Tuning a minibinder against an Enterobacterales fimbrial protein

The starting design is a 63-residue minibinder that lays its fourth strand alongside a strand of its target, a fimbrial protein from Enterobacterales.

Target sequence: MRGSIIETPCAIDTQSCDQTVDMTSTPTGMIARDGKGAGRTFSIRLVNCHLAHLEAGIMDWRYFRATFDGLNDNGLFSLNGNARGVALELTDSHGNIARPGEPLLPGELKNGNLRLDYTLRLVGNNQILRAGDFHTTLSFRLDYD

Starting design: DYSNLGGVPYEIKKEPNGWYLLLARDMVKGKIEGYIVLIYGKSKEKAEKKFEEILKEIEEALQ

Every structure and every verdict on binding here comes from computation rather than measurement.

Binder residues E33, G34, I36, L38 and Y40 form backbone hydrogen bonds along the target strand from F134 to F140. Binder I36 rests against target F42, F68 and F140, and binder L38 against target L88 and T136. Binder I39 joins K50 and I54, from the binder's helix, around target H135. Each step mutates the best design so far, called the incumbent.

1. How is E33M/Y40E predicted to fare against the starting design? Result: Far worse, so the start remains the incumbent. Binder E33, in a loop, lies against target I12, F140, R141 and L142, while binder Y40 packs against target F134. The variant cannot be placed reliably on the target. A short, charged glutamate may be a poor neighbour for that phenylalanine, but the two mutations are not tested separately.

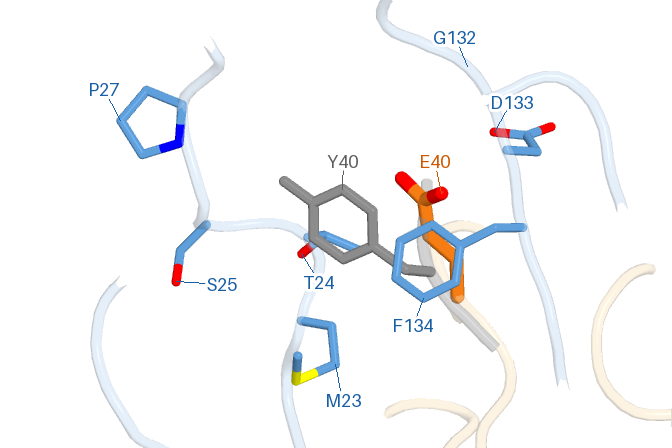
Y40E, with the old side chain in gray, the new one in orange, and target residues including G132, D133 and F134 in blue. Only one of the repeated predictions is pictured each time, with dashes for its possible hydrogen bonds; the discussion ignores those that don't recur across predictions.

2. Would N17D/I32P/K50I hurt the binder's modelled grip? Result: Yes, predicted binding weakens, and the set is dropped. Binder loop residues N17 and I32 only graze the target, at D22 and at S139 to R141 respectively, while binder K50 leans on target H135. No dependable pose emerges for the variant. Proline could distort the approach to the fourth strand, and isoleucine lacks lysine's reach, but any of the mutations could be responsible.

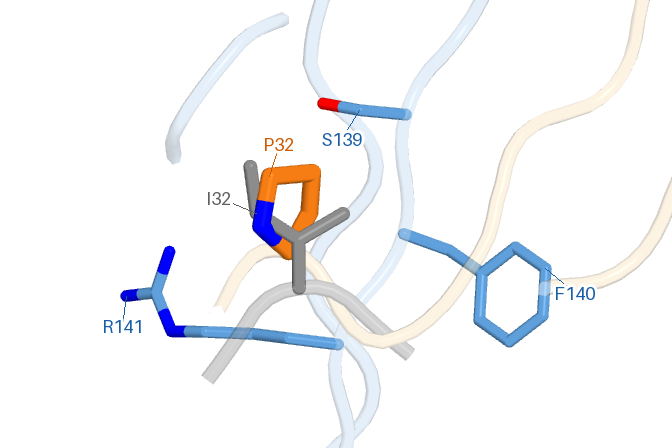
I32P beside target S139, F140 and R141.

3. Does L5I reduce predicted affinity? Result: No, it raises it, and the variant becomes the incumbent. Neither leucine nor isoleucine at this position in the binder's first strand keeps a steady hold on the target, yet the pose shifts. Isoleucine generally suits strands, so the effect may pass through the binder's own fold. Direct contacts do not explain it.

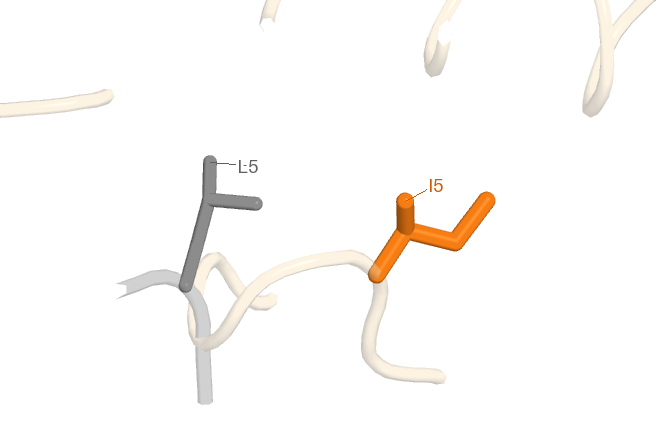
L5I, with the old binder laid onto the new pose and no target residue near enough to draw.

4. How does N17D compare with the incumbent in the prediction? Result: It fares worse and is set aside. In the current pose, binder N17 brushes target S25. Aspartate, similar in size but negatively charged, makes no lasting contact, and the binder shifts. So faint a lost contact is a thin explanation, and the added charge may also matter.

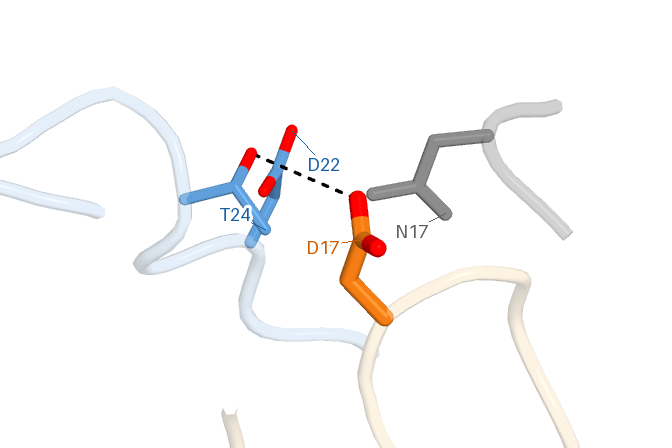
N17D near target D22 and T24, with the old binder laid onto the new pose.

5. Would L21Q loosen the computed hold on the target? Result: Yes, severely, so leucine stays. Binder L21, in the third strand, only lightly touches target M23 and R40, yet the glutamine variant has no reliable pose. Such light contact hardly accounts for the loss. A hydrophobic side chain here may help support the binder's sheet.

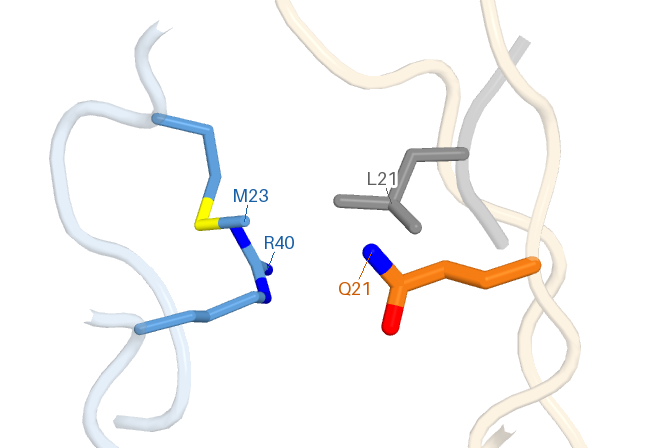
L21Q near target M23 and R40, with the variant laid onto the earlier pose.

6. Does E11Q/L21F/M27S lower the expected affinity? Result: No, it stays about the same, and the incumbent is retained. Binder E11 gives up a salt bridge with target R40. The glutamine instead sits against target T14, Q15 and C17 and hydrogen-bonds to the backbone of Q15 and S16. Binder F21 loses leucine's faint contacts, and binder S27 loses methionine's packing against target I12, T14 and F140. As the pose shifts, binder K13 reaches target D18 and binder L22 meets target F140, while binder L38 leaves target F134. The gains and losses appear to cancel.

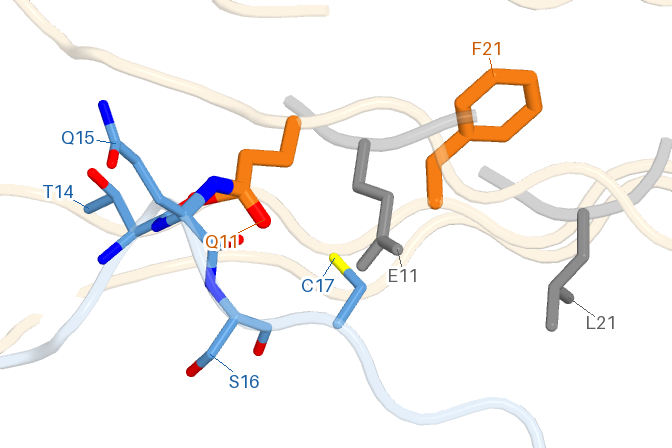
E11Q and L21F with target T14, Q15, S16 and C17, the old binder laid onto the new pose.

7. How is E15Y expected to fare against the target? Result: Far worse than the incumbent, and it is discarded. Binder E15, in the second strand, rests on target S25. In a shifted pose, tyrosine merely skims target D18 and V21, although binder L38 gains packing against target T136. The bulky ring may steer the binder into a less favorable fit.

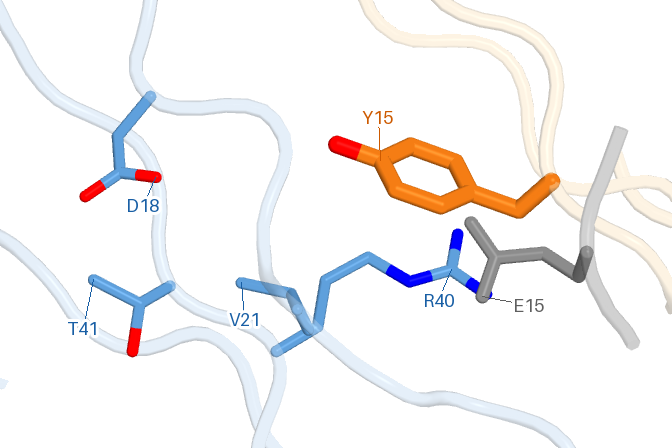
E15Y with target D18, V21, R40 and T41, the old binder laid onto the new pose.

8. Would G34E hurt the predicted grip? Result: Yes, it would weaken it greatly, so glycine stays. Binder G34 pairs its backbone with that of target F140, and with glutamate there no convincing pose is found. Glycine has no side chain, which suggests that the closely paired strands leave little room here for a long, charged one.

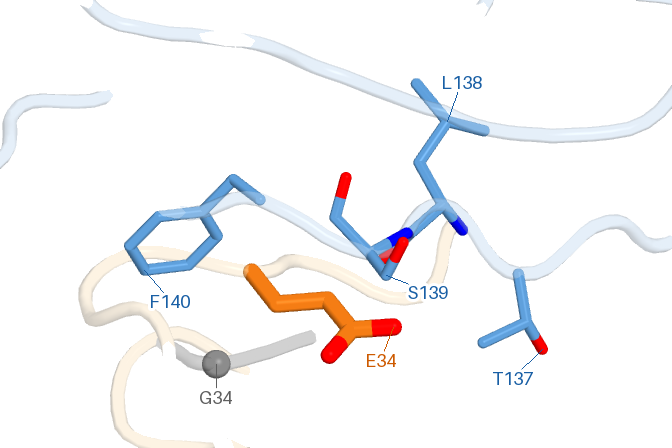
G34E beside target T137 to F140, with the variant laid onto the earlier pose.

9. Does I32D/L38F/K49E reduce modelled affinity? Result: No, it raises it, and all three mutations are carried forward. Binder D32 keeps the backbone hydrogen bond to target L142 and adds packing against target I12. Binder F38, like the leucine before it, touches target L88 and F134 and bonds to the backbone of target T136. Binder position 49, in the helix, has no steady contact either way. The larger ring may fill its hydrophobic site more fully, but this step alone cannot assign the credit.

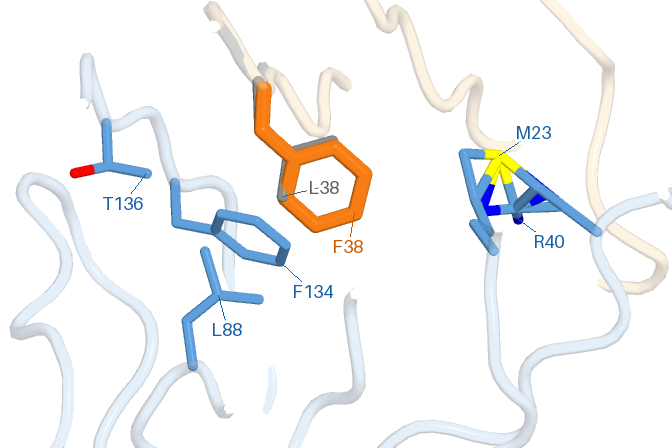
L38F among target residues including L88, F134 and T136.

10. How does K13E fare in the modelled complex? Result: Better, and it joins the incumbent. Binder K13, in the second strand, grazes target M23, and glutamate grazes both M23 and V21. Meanwhile binder D32 loses its packing against target I12. These small changes do not explain the gain. The charge reversal may suit nearby target R40, though no salt bridge appears between them.

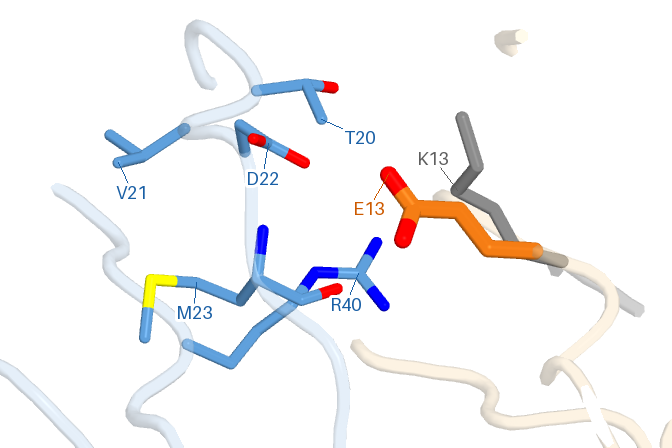
K13E near target residues including V21, M23 and R40.

11. Would E33I/Y40R weaken the binder's expected hold? Result: No, predicted binding improves, and both mutations are kept. Binder E33 packs against target R141, whereas isoleucine only brushes target S139 to R141. At binder position 40, arginine preserves tyrosine's packing and backbone pairing with target F134 and adds a hydrogen bond to the backbone of target G132. Arginine offers a long aliphatic stem for packing and a tip that donates hydrogen bonds. That is a plausible source of the gain, although it is not tested alone.

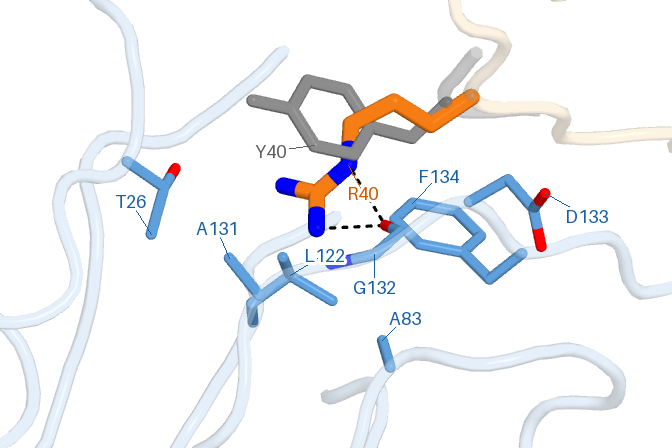
Y40R with target residues including G132, D133 and F134.

12. Does I36R cost the binder predicted affinity? Result: Yes, a great deal, and the incumbent stands. Binder I36 nestles among target F42, F68 and F140 while pairing with the backbone of target L138. The arginine variant yields no trustworthy pose. The likely reason is that a long, charged side chain is costly to bury among these hydrophobic rings.

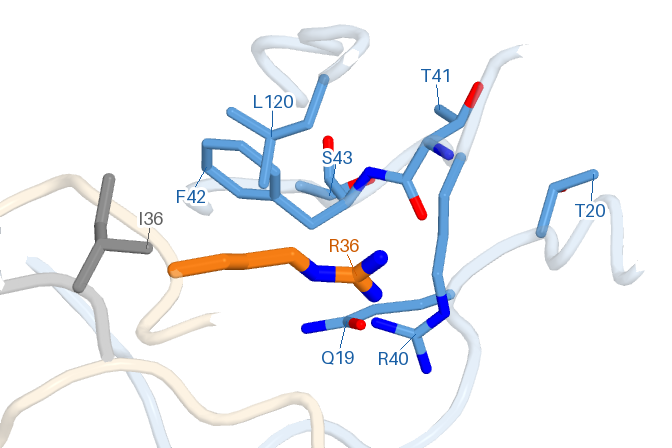
I36R near target residues including R40, F42 and L120, with the variant laid onto the earlier pose.

13. How is D32E/Y35W predicted to compare with the incumbent? Result: About equally, and neither mutation is adopted. Binder D32 now forms a salt bridge with target R141, which the longer glutamate trades for packing against target T8. Binder W35 skims target T137 to F140 just as tyrosine does, and binder V37 gains contact with target T137. The salt bridge seems replaceable in this setting, and the larger ring seems tolerated.

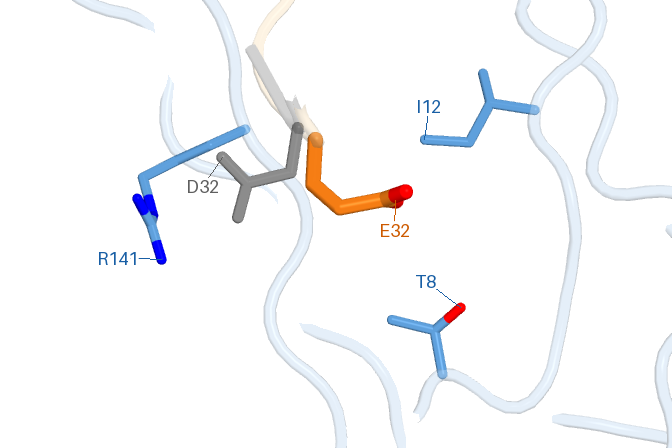
D32E with target T8, I12 and R141.

14. Would K14Q/F38L hurt the computed grip? Result: Yes, it would weaken it, so the pair is rejected. Binder Q14 loses lysine's slight touch on target M23. In the incumbent, binder F38 reaches target L120 as well as L88 and F134, and leucine falls short of L120. Binder D26 also loses its hydrogen bond to target T14. New contacts from binder D32, I33 and Y35 to target L142, R141 and T137, respectively, do not make up the difference. Together with step 9, this points to phenylalanine at binder position 38, though both comparisons include other mutations.

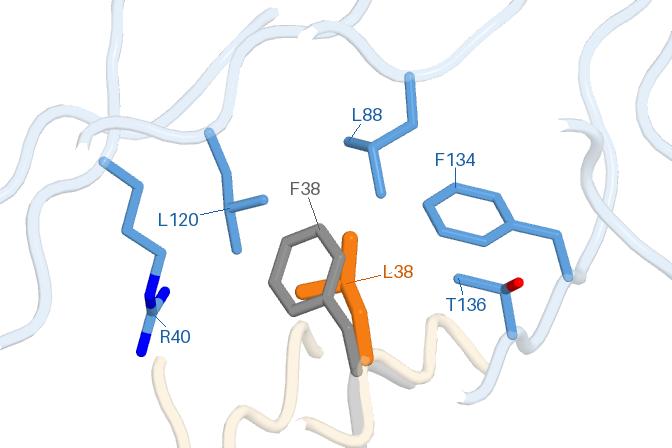
F38L among target residues including L88, L120 and F134.

15. Does Y35A reduce the affinity expected for the target? Result: Yes, sharply, so tyrosine stays. Both side chains at binder position 35 only graze target T137 to F140, and the differences appear elsewhere. Binder L23, R25 and F38 lose their packing against target F42, T14 and L120, respectively. Binder E11 comes close to the like-charged target D18, while binder D32 gains a backbone bond to target L142. Since tryptophan is tolerated in step 13, a large aromatic ring here may brace the binder so that other residues meet the target.

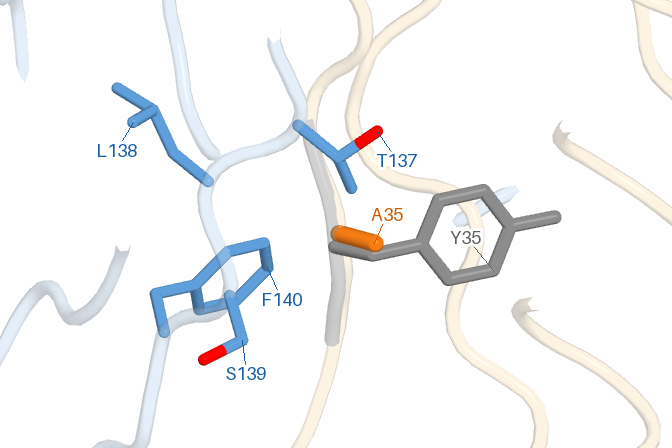
Y35A beside target T137, L138, S139 and F140.

16. How does K14R fare in the prediction? Result: About the same as the incumbent, which keeps its lysine. Binder K14 just reaches target M23, and arginine makes no persistent contact. The swap preserves the positive charge at a position that seems to contribute little to the interface.

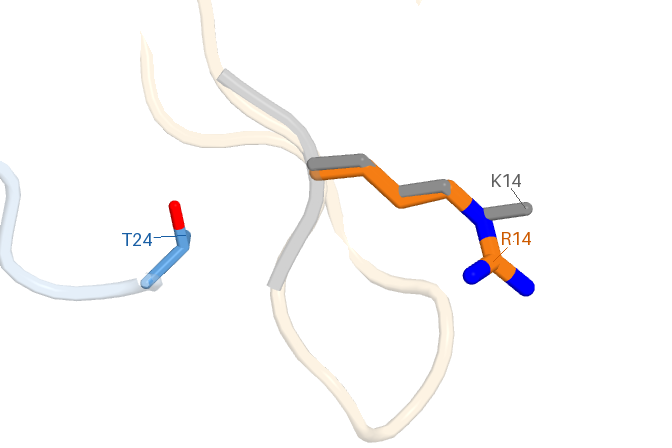
K14R near target T24.

The best design overall is the incumbent from step 11. It carries L5I/K13E/I32D/E33I/L38F/Y40R/K49E, has a confidently modelled interface, and is predicted to bind far better than the start.

Final design: DYSNIGGVPYEIEKEPNGWYLLLARDMVKGKDIGYIVFIRGKSKEKAEEKFEEILKEIEEALQ

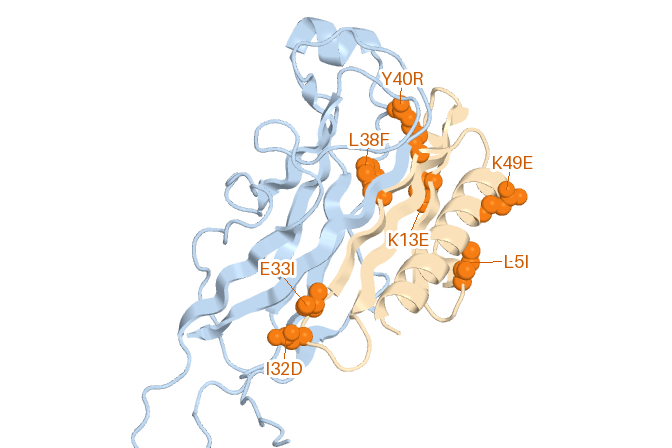
The final complex, with the target in pale blue, the binder in pale orange, and side chains that differ from the start as orange spheres.

What does this target want from a binder? The predictions favor a strand that pairs its backbone with target F134, T136, L138 and F140. Along that binder strand they favor glycine at 34, an aromatic ring at 35, and hydrophobic isoleucine at 36 to meet target F42, F68 and F140. On the evidence of combined mutations, they also favor phenylalanine at binder position 38, facing target L88, L120 and F134, and arginine at binder position 40, covering target F134 and bonding to the backbone of G132.

Around that strand, the favored design sets binder I39, K50 and I54 against target H135, binder L23 against target F42, and binder M27 against target I12, T14 and F140. Acidic binder residues E11 and D32 pair with target R40 and R141, although these bridges and the M27 contacts can be traded for others at little predicted cost. Isoleucine at binder position 5 and glutamate at 13 help despite little or no direct contact.

The predictions argue most strongly against putting the long, charged side chains of G34E or I36R into the paired strand, and against removing the ring with Y35A. They also disfavor L21Q, E15Y and, less severely, N17D, so a binder position with only light target contact is not necessarily free to change.